Scientist: The target is the D-alanyl carrier protein from Bacillota, with this sequence: MDDIKQKVRSFLSKNKSTEQIKDDDDLFEKGFVDSLFSLQLIMYLEKEFRLRIKNKDINEDNFCSIDKIAETVTRLKKK

The starting binder is an antibody Fv: VH: QVQLQQSGAELMKPGASVKISCKATGYTSRSLVIAWVKQRPGHGLEWIGEIFIGNGNTNYNEKFKGKATFTADTSSNTAYMQLSSLTSEDSAVYYCARLEGLLGQFDYWGQGTTLTVSS VL: DIQMTQTTSSLSASLGDRVTISCRASQDIYKFLNWYQQKPDGTVKLLIYYADVLKSGVPSRFSGSGSGTDYSLTISNLEQEDIATYFCQQGFTKPRTFGGGTKLEIK

Folding the sequences together gives this model.
Amino acid sequence: MDDIKQKVRSFLSKNKSTEQIKDDDDLFEKGFVDSLFSLQLIMYLEKEFRLRIKNKDINEDNFCSIDKIAETVTRLKKK
Amino acid sequence: QVQLQQSGAELMKPGASVKISCKATGYTSRSLVIAWVKQRPGHGLEWIGEIFIGNGNTNYNEKFKGKATFTADTSSNTAYMQLSSLTSEDSAVYYCARLEGLLGQFDYWGQGTTLTVSS
Amino acid sequence: DIQMTQTTSSLSASLGDRVTISCRASQDIYKFLNWYQQKPDGTVKLLIYYADVLKSGVPSRFSGSGSGTDYSLTISNLEQEDIATYFCQQGFTKPRTFGGGTKLEIK
Repeated sequence: MDDIKQKVRSFLSKNKSTEQIKDDDDLFEKGFVDSLFSLQLIMYLEKEFRLRIKNKDINEDNFCSIDKIAETVTRLKKK
Repeated sequence: QVQLQQSGAELMKPGASVKISCKATGYTSRSLVIAWVKQRPGHGLEWIGEIFIGNGNTNYNEKFKGKATFTADTSSNTAYMQLSSLTSEDSAVYYCARLEGLLGQFDYWGQGTTLTVSS
Repeated sequence: DIQMTQTTSSLSASLGDRVTISCRASQDIYKFLNWYQQKPDGTVKLLIYYADVLKSGVPSRFSGSGSGTDYSLTISNLEQEDIATYFCQQGFTKPRTFGGGTKLEIK
């Protein structure tokens, strides 16, 4: 879980500083993520964690925060 | 479920300004981003822009900069759009809609507000 | 700006028919394509998001498909309540843009 969160923070930092972003902060409300970045995030997660993210799994509730992304990755890895 | 309730129809003269409201009610698990969409008869739908109710941040379609101004009242979950220097081209139905940030979809819509600008 | 084109502006069909409405983007939108229904009374609802995901509560006779620049909405077993105008919309980039709409009438 902490390893997953660290990797996600590293990826997010490529575009914007994450120093003020808490693990439970809403990434979309903070203006941190848009649709192009969403595409890049999904592709990164699939490659980094060797996952398949289905279209129905792609929603705000699963990806709205570092915590939620880590939970989603953990859930999908057990498949 | 989110419900979006817009203010009523407006009849305005050229050169005036108008303010349309959009009140969000119902269950929300997240903060709201409210977009505004213009529909003229025979013309499709045009995205005007959006406002993040929680922090007041805005994105405007460049076409509507100087025409539309967004504000919000966080305590009442209400977004506002002011249209200035009205012309007949501003006669339209205006919708507010909730923007889902990940996929850019408008998943809940207000009922629409008809604006008529006539001399 | 990404232009969204629905070449069919009006379409007439019978109850029970299967209809397909097309939408084309001026560039790749990576399945960030949404479909909306606007009833004659002006009510607008999201039907399909991310090209092929059905919004909760939408009847299963609605389906979406496509990738790249070419997308479609299919309505099976057409019902009277499906009289509406259907719009596609790209959610990939700003400005967010809509197709011109396809008005569906039942003869």

How does it sit on the target?

Colleague: The structures and outcomes here are all computed, with effects on binding inferred from models of the complex rather than measured. Numbering runs sequentially along each chain. Binder residues carry HC or LC, for heavy or light chain, and the rest are the target's.

HC Leu102, in CDR-H3, nestles among Phe28, Ile58, Phe63 and their neighbours. Other heavy-chain residues face the acidic Asp26, Glu29 and Glu60, with salt bridges from HC Arg30 and HC Arg98. The light chain covers the helix bearing Ser35, Leu36 and Leu39, and reaches Asn55.

Scientist: What does HC Leu103 to Gln do?

Colleague: The design ranks far worse, so the start remains the current lead. This CDR-H3 leucine rests against Ile58, and with glutamine there is no reliable pose. A polar amide is probably a poor partner for that hydrophobic side chain.

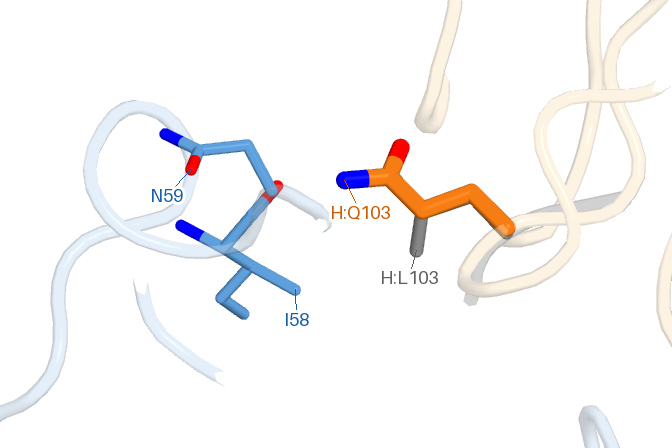
HC Leu103 to Gln is overlaid on the earlier pose near Ile58 and Asn59, with the old side chain gray, the new one orange and target residues blue. Dashes in these pictures mark polar contacts in a single prediction; some don't hold up in repeat predictions, and the text doesn't count them.

Scientist: And HC Ser31 to Thr with LC Tyr50 to Trp?

Colleague: That pair is predicted to weaken binding greatly. HC Ser31 in CDR-H1 hydrogen-bonds to Glu29, while LC Tyr50 in CDR-L2 lies against Asn55 and Ile58. Both swaps add bulk, but the variant can't be placed with confidence, and neither can be singled out.

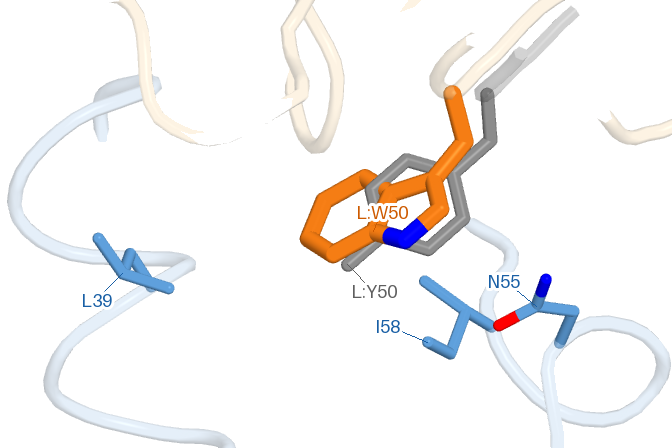
LC Tyr50 to Trp is shown with Leu39, Asn55 and Ile58.

Scientist: How about LC Phe32 to Tyr with LC Thr93 to Ser?

Colleague: The modelled interface improves, and this becomes the current lead. In CDR-L1, the tyrosine keeps the phenylalanine's packing against Ser35 and Leu39, and adds hydrogen bonds to their backbones and to Ser38. LC Thr93 in CDR-L3 only grazes Ser35, and its replacement has no lasting contact. The tyrosine hydroxyl is a plausible contributor, though the swaps aren't separated.

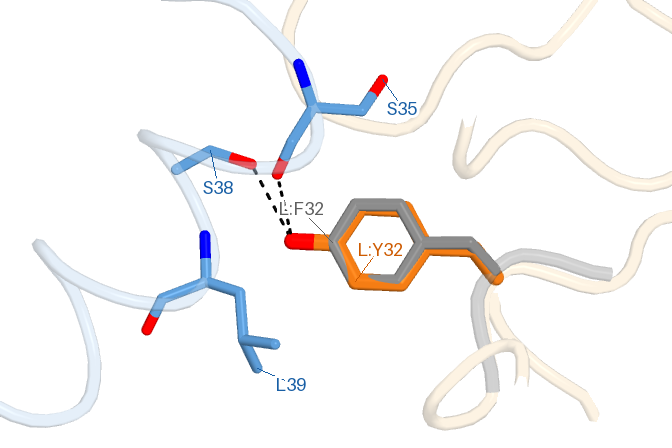
LC Phe32 to Tyr appears beside Ser35, Ser38 and Leu39.

Scientist: What happens with LC Tyr32 to Gly?

Colleague: It is expected to be a much weaker binder, so tyrosine stays. Glycine has neither the ring that covers Ser35 and Leu39 nor the hydroxyl, and it may loosen the loop too. No dependable pose emerges.

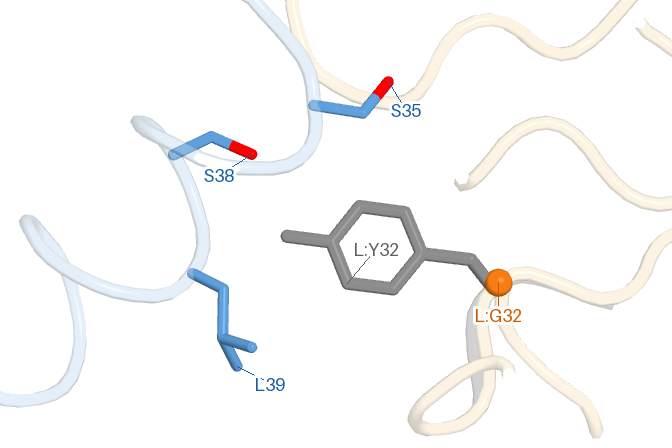
LC Tyr32 to Gly is overlaid on the earlier pose with Ser35, Ser38 and Leu39.

Scientist: What about HC Glu100 to Ser with LC Lys31 to Asn?

Colleague: This design ranks better, and both swaps carry forward. HC Glu100 in CDR-H3 hydrogen-bonds to the backbone of Glu60, but puts two negative charges close together. Serine bonds to Glu60 without that repulsion, which may help. LC position 31, in CDR-L1, only brushes Asn55 either way, but its share is unknown. Elsewhere, HC Arg98 gains a salt bridge to Glu29, HC Phe52 meets Gly31, and HC Gly101 forms a backbone-to-backbone hydrogen bond with Ser35.

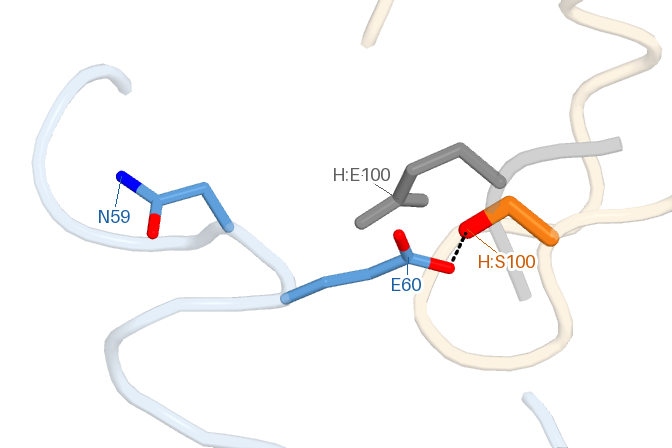
HC Glu100 to Ser is shown with Asn59 and Glu60.

Scientist: And HC Leu102 to Lys?

Colleague: The modelled interface deteriorates sharply, and the current lead stands. The leucine sits against Phe28, Ile58, Asn59 and Phe63, with its backbone bonded to Ser38. The lysine variant has no trustworthy pose, probably because burying a charge in that largely hydrophobic patch is costly.

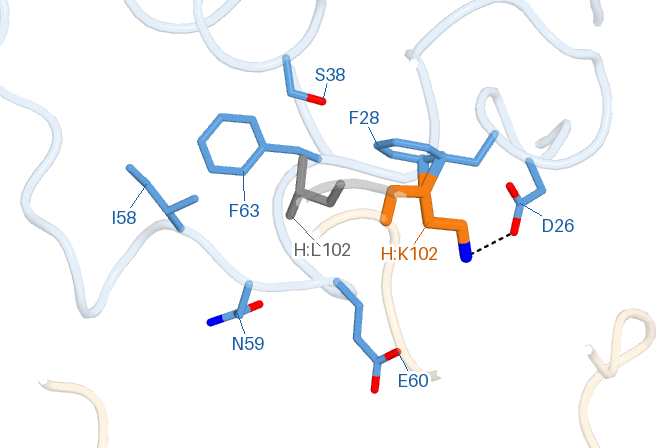
HC Leu102 to Lys is shown among target residues including Phe28, Ser38, Ile58 and Phe63.

Scientist: How does LC Gly91 to Pro fare?

Colleague: It ranks far worse and is dropped. This CDR-L3 glycine hydrogen-bonds to Ser35 through its backbone. Proline restricts backbone angles and lacks an amide hydrogen, so it may disrupt that arrangement, though the pose is too uncertain to tell.

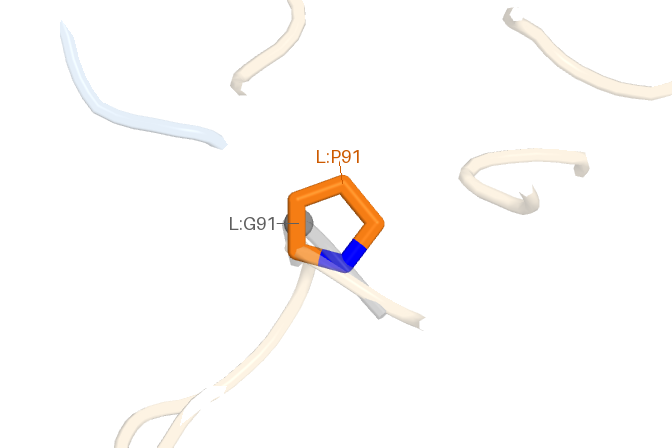
LC Gly91 to Pro is shown with no target residue near enough to draw.

Scientist: What does HC Ser100 to His do?

Colleague: It is predicted to strengthen binding and joins the current lead. Serine offers a hydrogen bond to Glu60, whereas histidine bonds to Asp26 and fits against Phe28, Glu29 and Glu60. Its ring seems to fill space that serine leaves empty, without bringing back glutamate's negative charge.

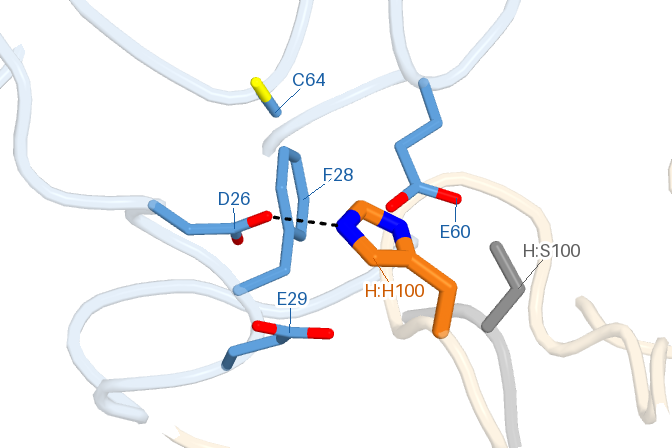
HC Ser100 to His appears with Asp26, Phe28, Glu29, Glu60 and Cys64.

Scientist: And HC Arg98 to Asn together with LC Tyr50 to Lys?

Colleague: That design is expected to be a far weaker binder, so neither is kept. The CDR-H3 arginine forms salt bridges with Glu29 and Glu60, while the short, neutral asparagine holds no persistent contact. The lysine hydrogen-bonds to Asn55 but gives up tyrosine's packing against Ile58. Glu29 also gains a bond from the HC Ser31 backbone and loses touch with HC Val33. Lost charge pairing and lost packing could both matter.

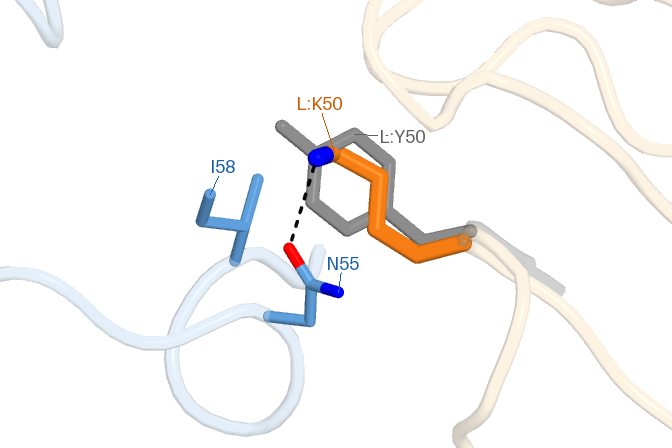
LC Tyr50 to Lys is shown beside Asn55 and Ile58.

Scientist: What about LC Tyr32 to Phe with LC Asp52 to Glu?

Colleague: The modelled interface deteriorates greatly, leaving the current lead unchanged. Phenylalanine lies against Ser35, Ser38 and Leu39, but tyrosine's hydrogen bonds to them are gone. In CDR-L2, glutamate keeps aspartate's bond to Asn55 and adds packing there, while LC Val53 loses contact with Lys56. This fits a useful role for the hydroxyl, though again a second swap clouds the comparison.

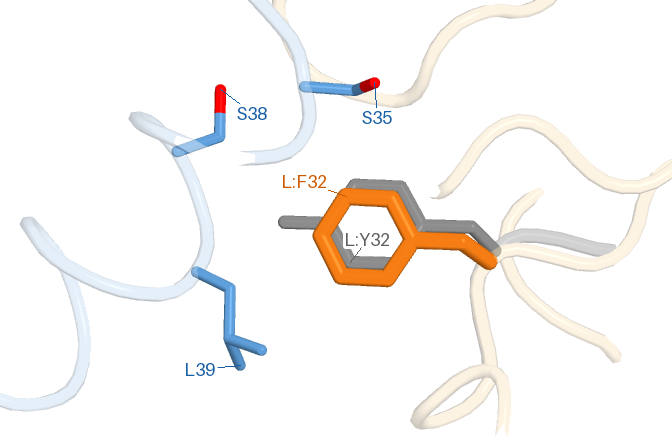
LC Tyr32 to Phe is shown with Ser35, Ser38 and Leu39.

Scientist: How about HC Gly101 to Gln?

Colleague: It is predicted to weaken binding substantially, so glycine stays. Glutamine reaches Phe28, and HC Arg30 picks up Cys64, but the backbone bond to Ser35 disappears. HC Val33 and HC Phe52 also lose Glu29, and the latter loses Gly31. A side chain this large in CDR-H3 may shift the neighbouring loops.

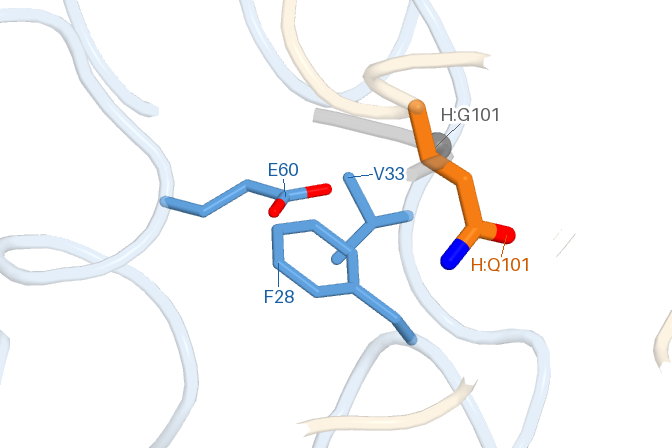
HC Gly101 to Gln appears with the target's Phe28, Val33 and Glu60.

Scientist: And HC Leu32 to Asn with LC Phe92 to Trp?

Colleague: The pair ranks far worse and is set aside. The CDR-H1 leucine just skims Glu29, and asparagine makes no consistent contact. In CDR-L3, tryptophan keeps phenylalanine's backbone bond to Ser35 and its packing against Leu36 and Leu39, and also leans on Ser35. Meanwhile, Glu29 loses HC Val33 and its salt bridge to HC Arg98, and Gly31 loses HC Phe52. This design alone can't apportion the damage.

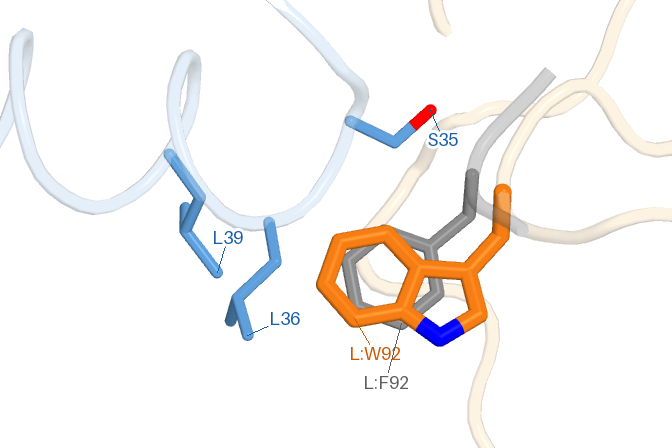
LC Phe92 to Trp is shown with Ser35, Leu36 and Leu39.

Scientist: What does LC Phe92 to Trp do by itself?

Colleague: It too ranks far worse than the current lead, so tryptophan alone is enough for a large drop. The backbone bond to Ser35 and the packing against Leu36 and Leu39 persist, so the contacts don't explain it.

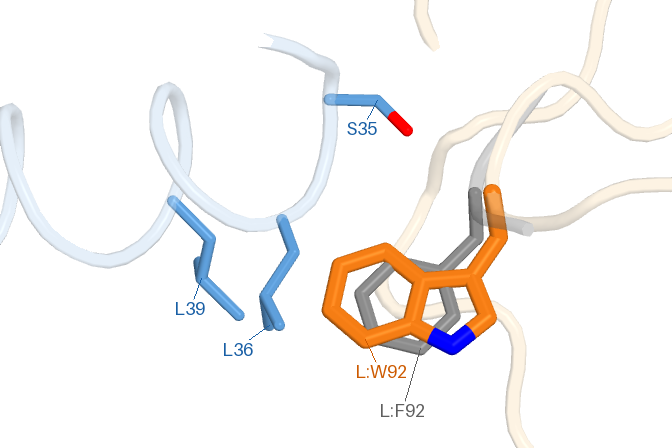
The single swap LC Phe92 to Trp appears beside Ser35, Leu36 and Leu39.

Scientist: And LC Phe92 to Leu?

Colleague: This is expected to be a stronger binder, and it becomes the current lead. Leucine makes the same contacts with Ser35, Leu36 and Leu39. Elsewhere, HC Ser29 gains a hydrogen bond to Glu29, and HC Leu103 parts from Ile58. A smaller aliphatic side chain may fit the target's leucines more comfortably, but the contacts don't establish that.

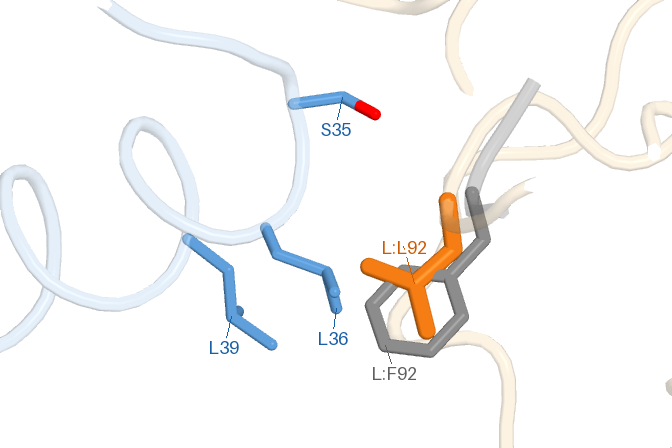
LC Phe92 to Leu is shown with Ser35, Leu36 and Leu39.

Scientist: What about LC Tyr30 to Arg with LC Tyr50 to Trp?

Colleague: The modelled interface deteriorates markedly, and both are discarded. In CDR-L1, arginine touches Leu39 as tyrosine does. Tryptophan keeps the packing against Asn55 and Ile58 and adds a hydrogen bond to Asn55. The losses lie across the interface: HC His100 leaves Asp26 and Phe28 and bonds to Glu60, while Glu29 trades packing with HC Ser31 for a bond to HC Tyr27. Either swap might be nudging the whole binder.

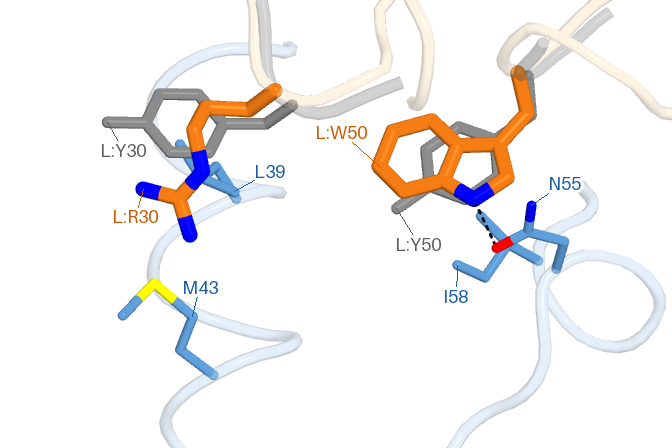
LC Tyr50 to Trp and LC Tyr30 to Arg appear with Leu39, Met43, Asn55 and Ile58.

Scientist: How does LC Leu92 to Tyr fare?

Colleague: It is predicted to weaken binding, so leucine stays. Tyrosine keeps the backbone bond to Ser35 and the contact with Leu36 but loses Leu39, although LC Tyr32 regains a bond to the Ser35 backbone. With phenylalanine and tryptophan also behind leucine, this spot seems less suited to aromatic rings.

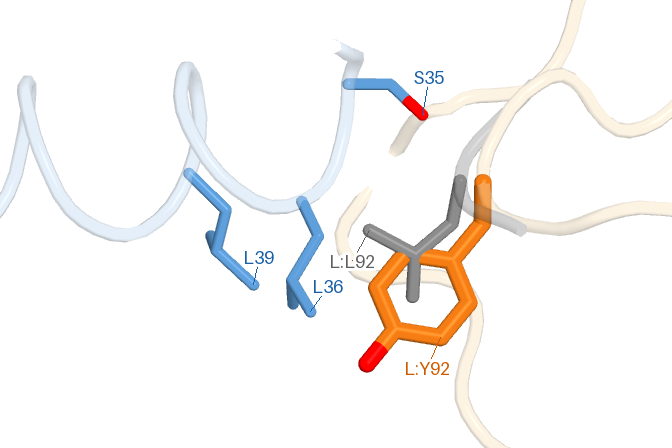
LC Leu92 to Tyr is shown beside Ser35, Leu36 and Leu39.

Scientist: Which design is best overall?

Colleague: The one carrying HC Glu100 to His, LC Lys31 to Asn, LC Phe32 to Tyr, LC Phe92 to Leu and LC Thr93 to Ser. It ranks far better than the start, and its interface is predicted with confidence. Its sequence is: VH: QVQLQQSGAELMKPGASVKISCKATGYTSRSLVIAWVKQRPGHGLEWIGEIFIGNGNTNYNEKFKGKATFTADTSSNTAYMQLSSLTSEDSAVYYCARLHGLLGQFDYWGQGTTLTVSS VL: DIQMTQTTSSLSASLGDRVTISCRASQDIYNYLNWYQQKPDGTVKLLIYYADVLKSGVPSRFSGSGSGTDYSLTISNLEQEDIATYFCQQGLSKPRTFGGGTKLEIK

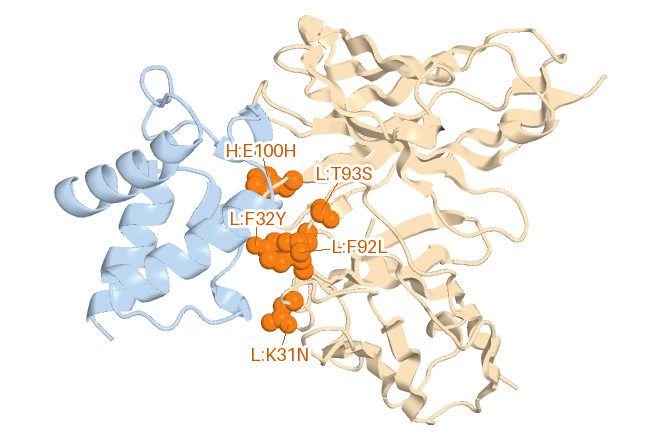
The whole final complex shows the target in pale blue and the binder in pale orange, with side chains that differ from the start as orange spheres.

Scientist: So what does this target want from a binder?

Colleague: The predictions favor a hydrophobic anchor, HC Leu102, against Phe28, Ile58 and Phe63, flanked by HC Gly101 and HC Leu103. Facing Asp26, Glu29 and Glu60, they favor positive or neutral hydrogen-bonding partners, as in HC Arg98 and HC His100. Along the helix from Ser35 to Leu39, the preferred design offers a ring and hydroxyl from LC Tyr32, a backbone bond from LC Gly91 and aliphatic packing from LC Leu92. LC Tyr50 covers Asn55 and Ile58. The evidence for HC Arg98, LC Tyr50 and the LC Tyr32 hydroxyl comes from paired swaps, so it is less certain.

The models argue against charged or polar replacements for the CDR-H3 leucines, glutamine in place of HC Gly101, proline in place of LC Gly91, removing the LC Tyr32 side chain, and aromatics at LC position 92, especially tryptophan.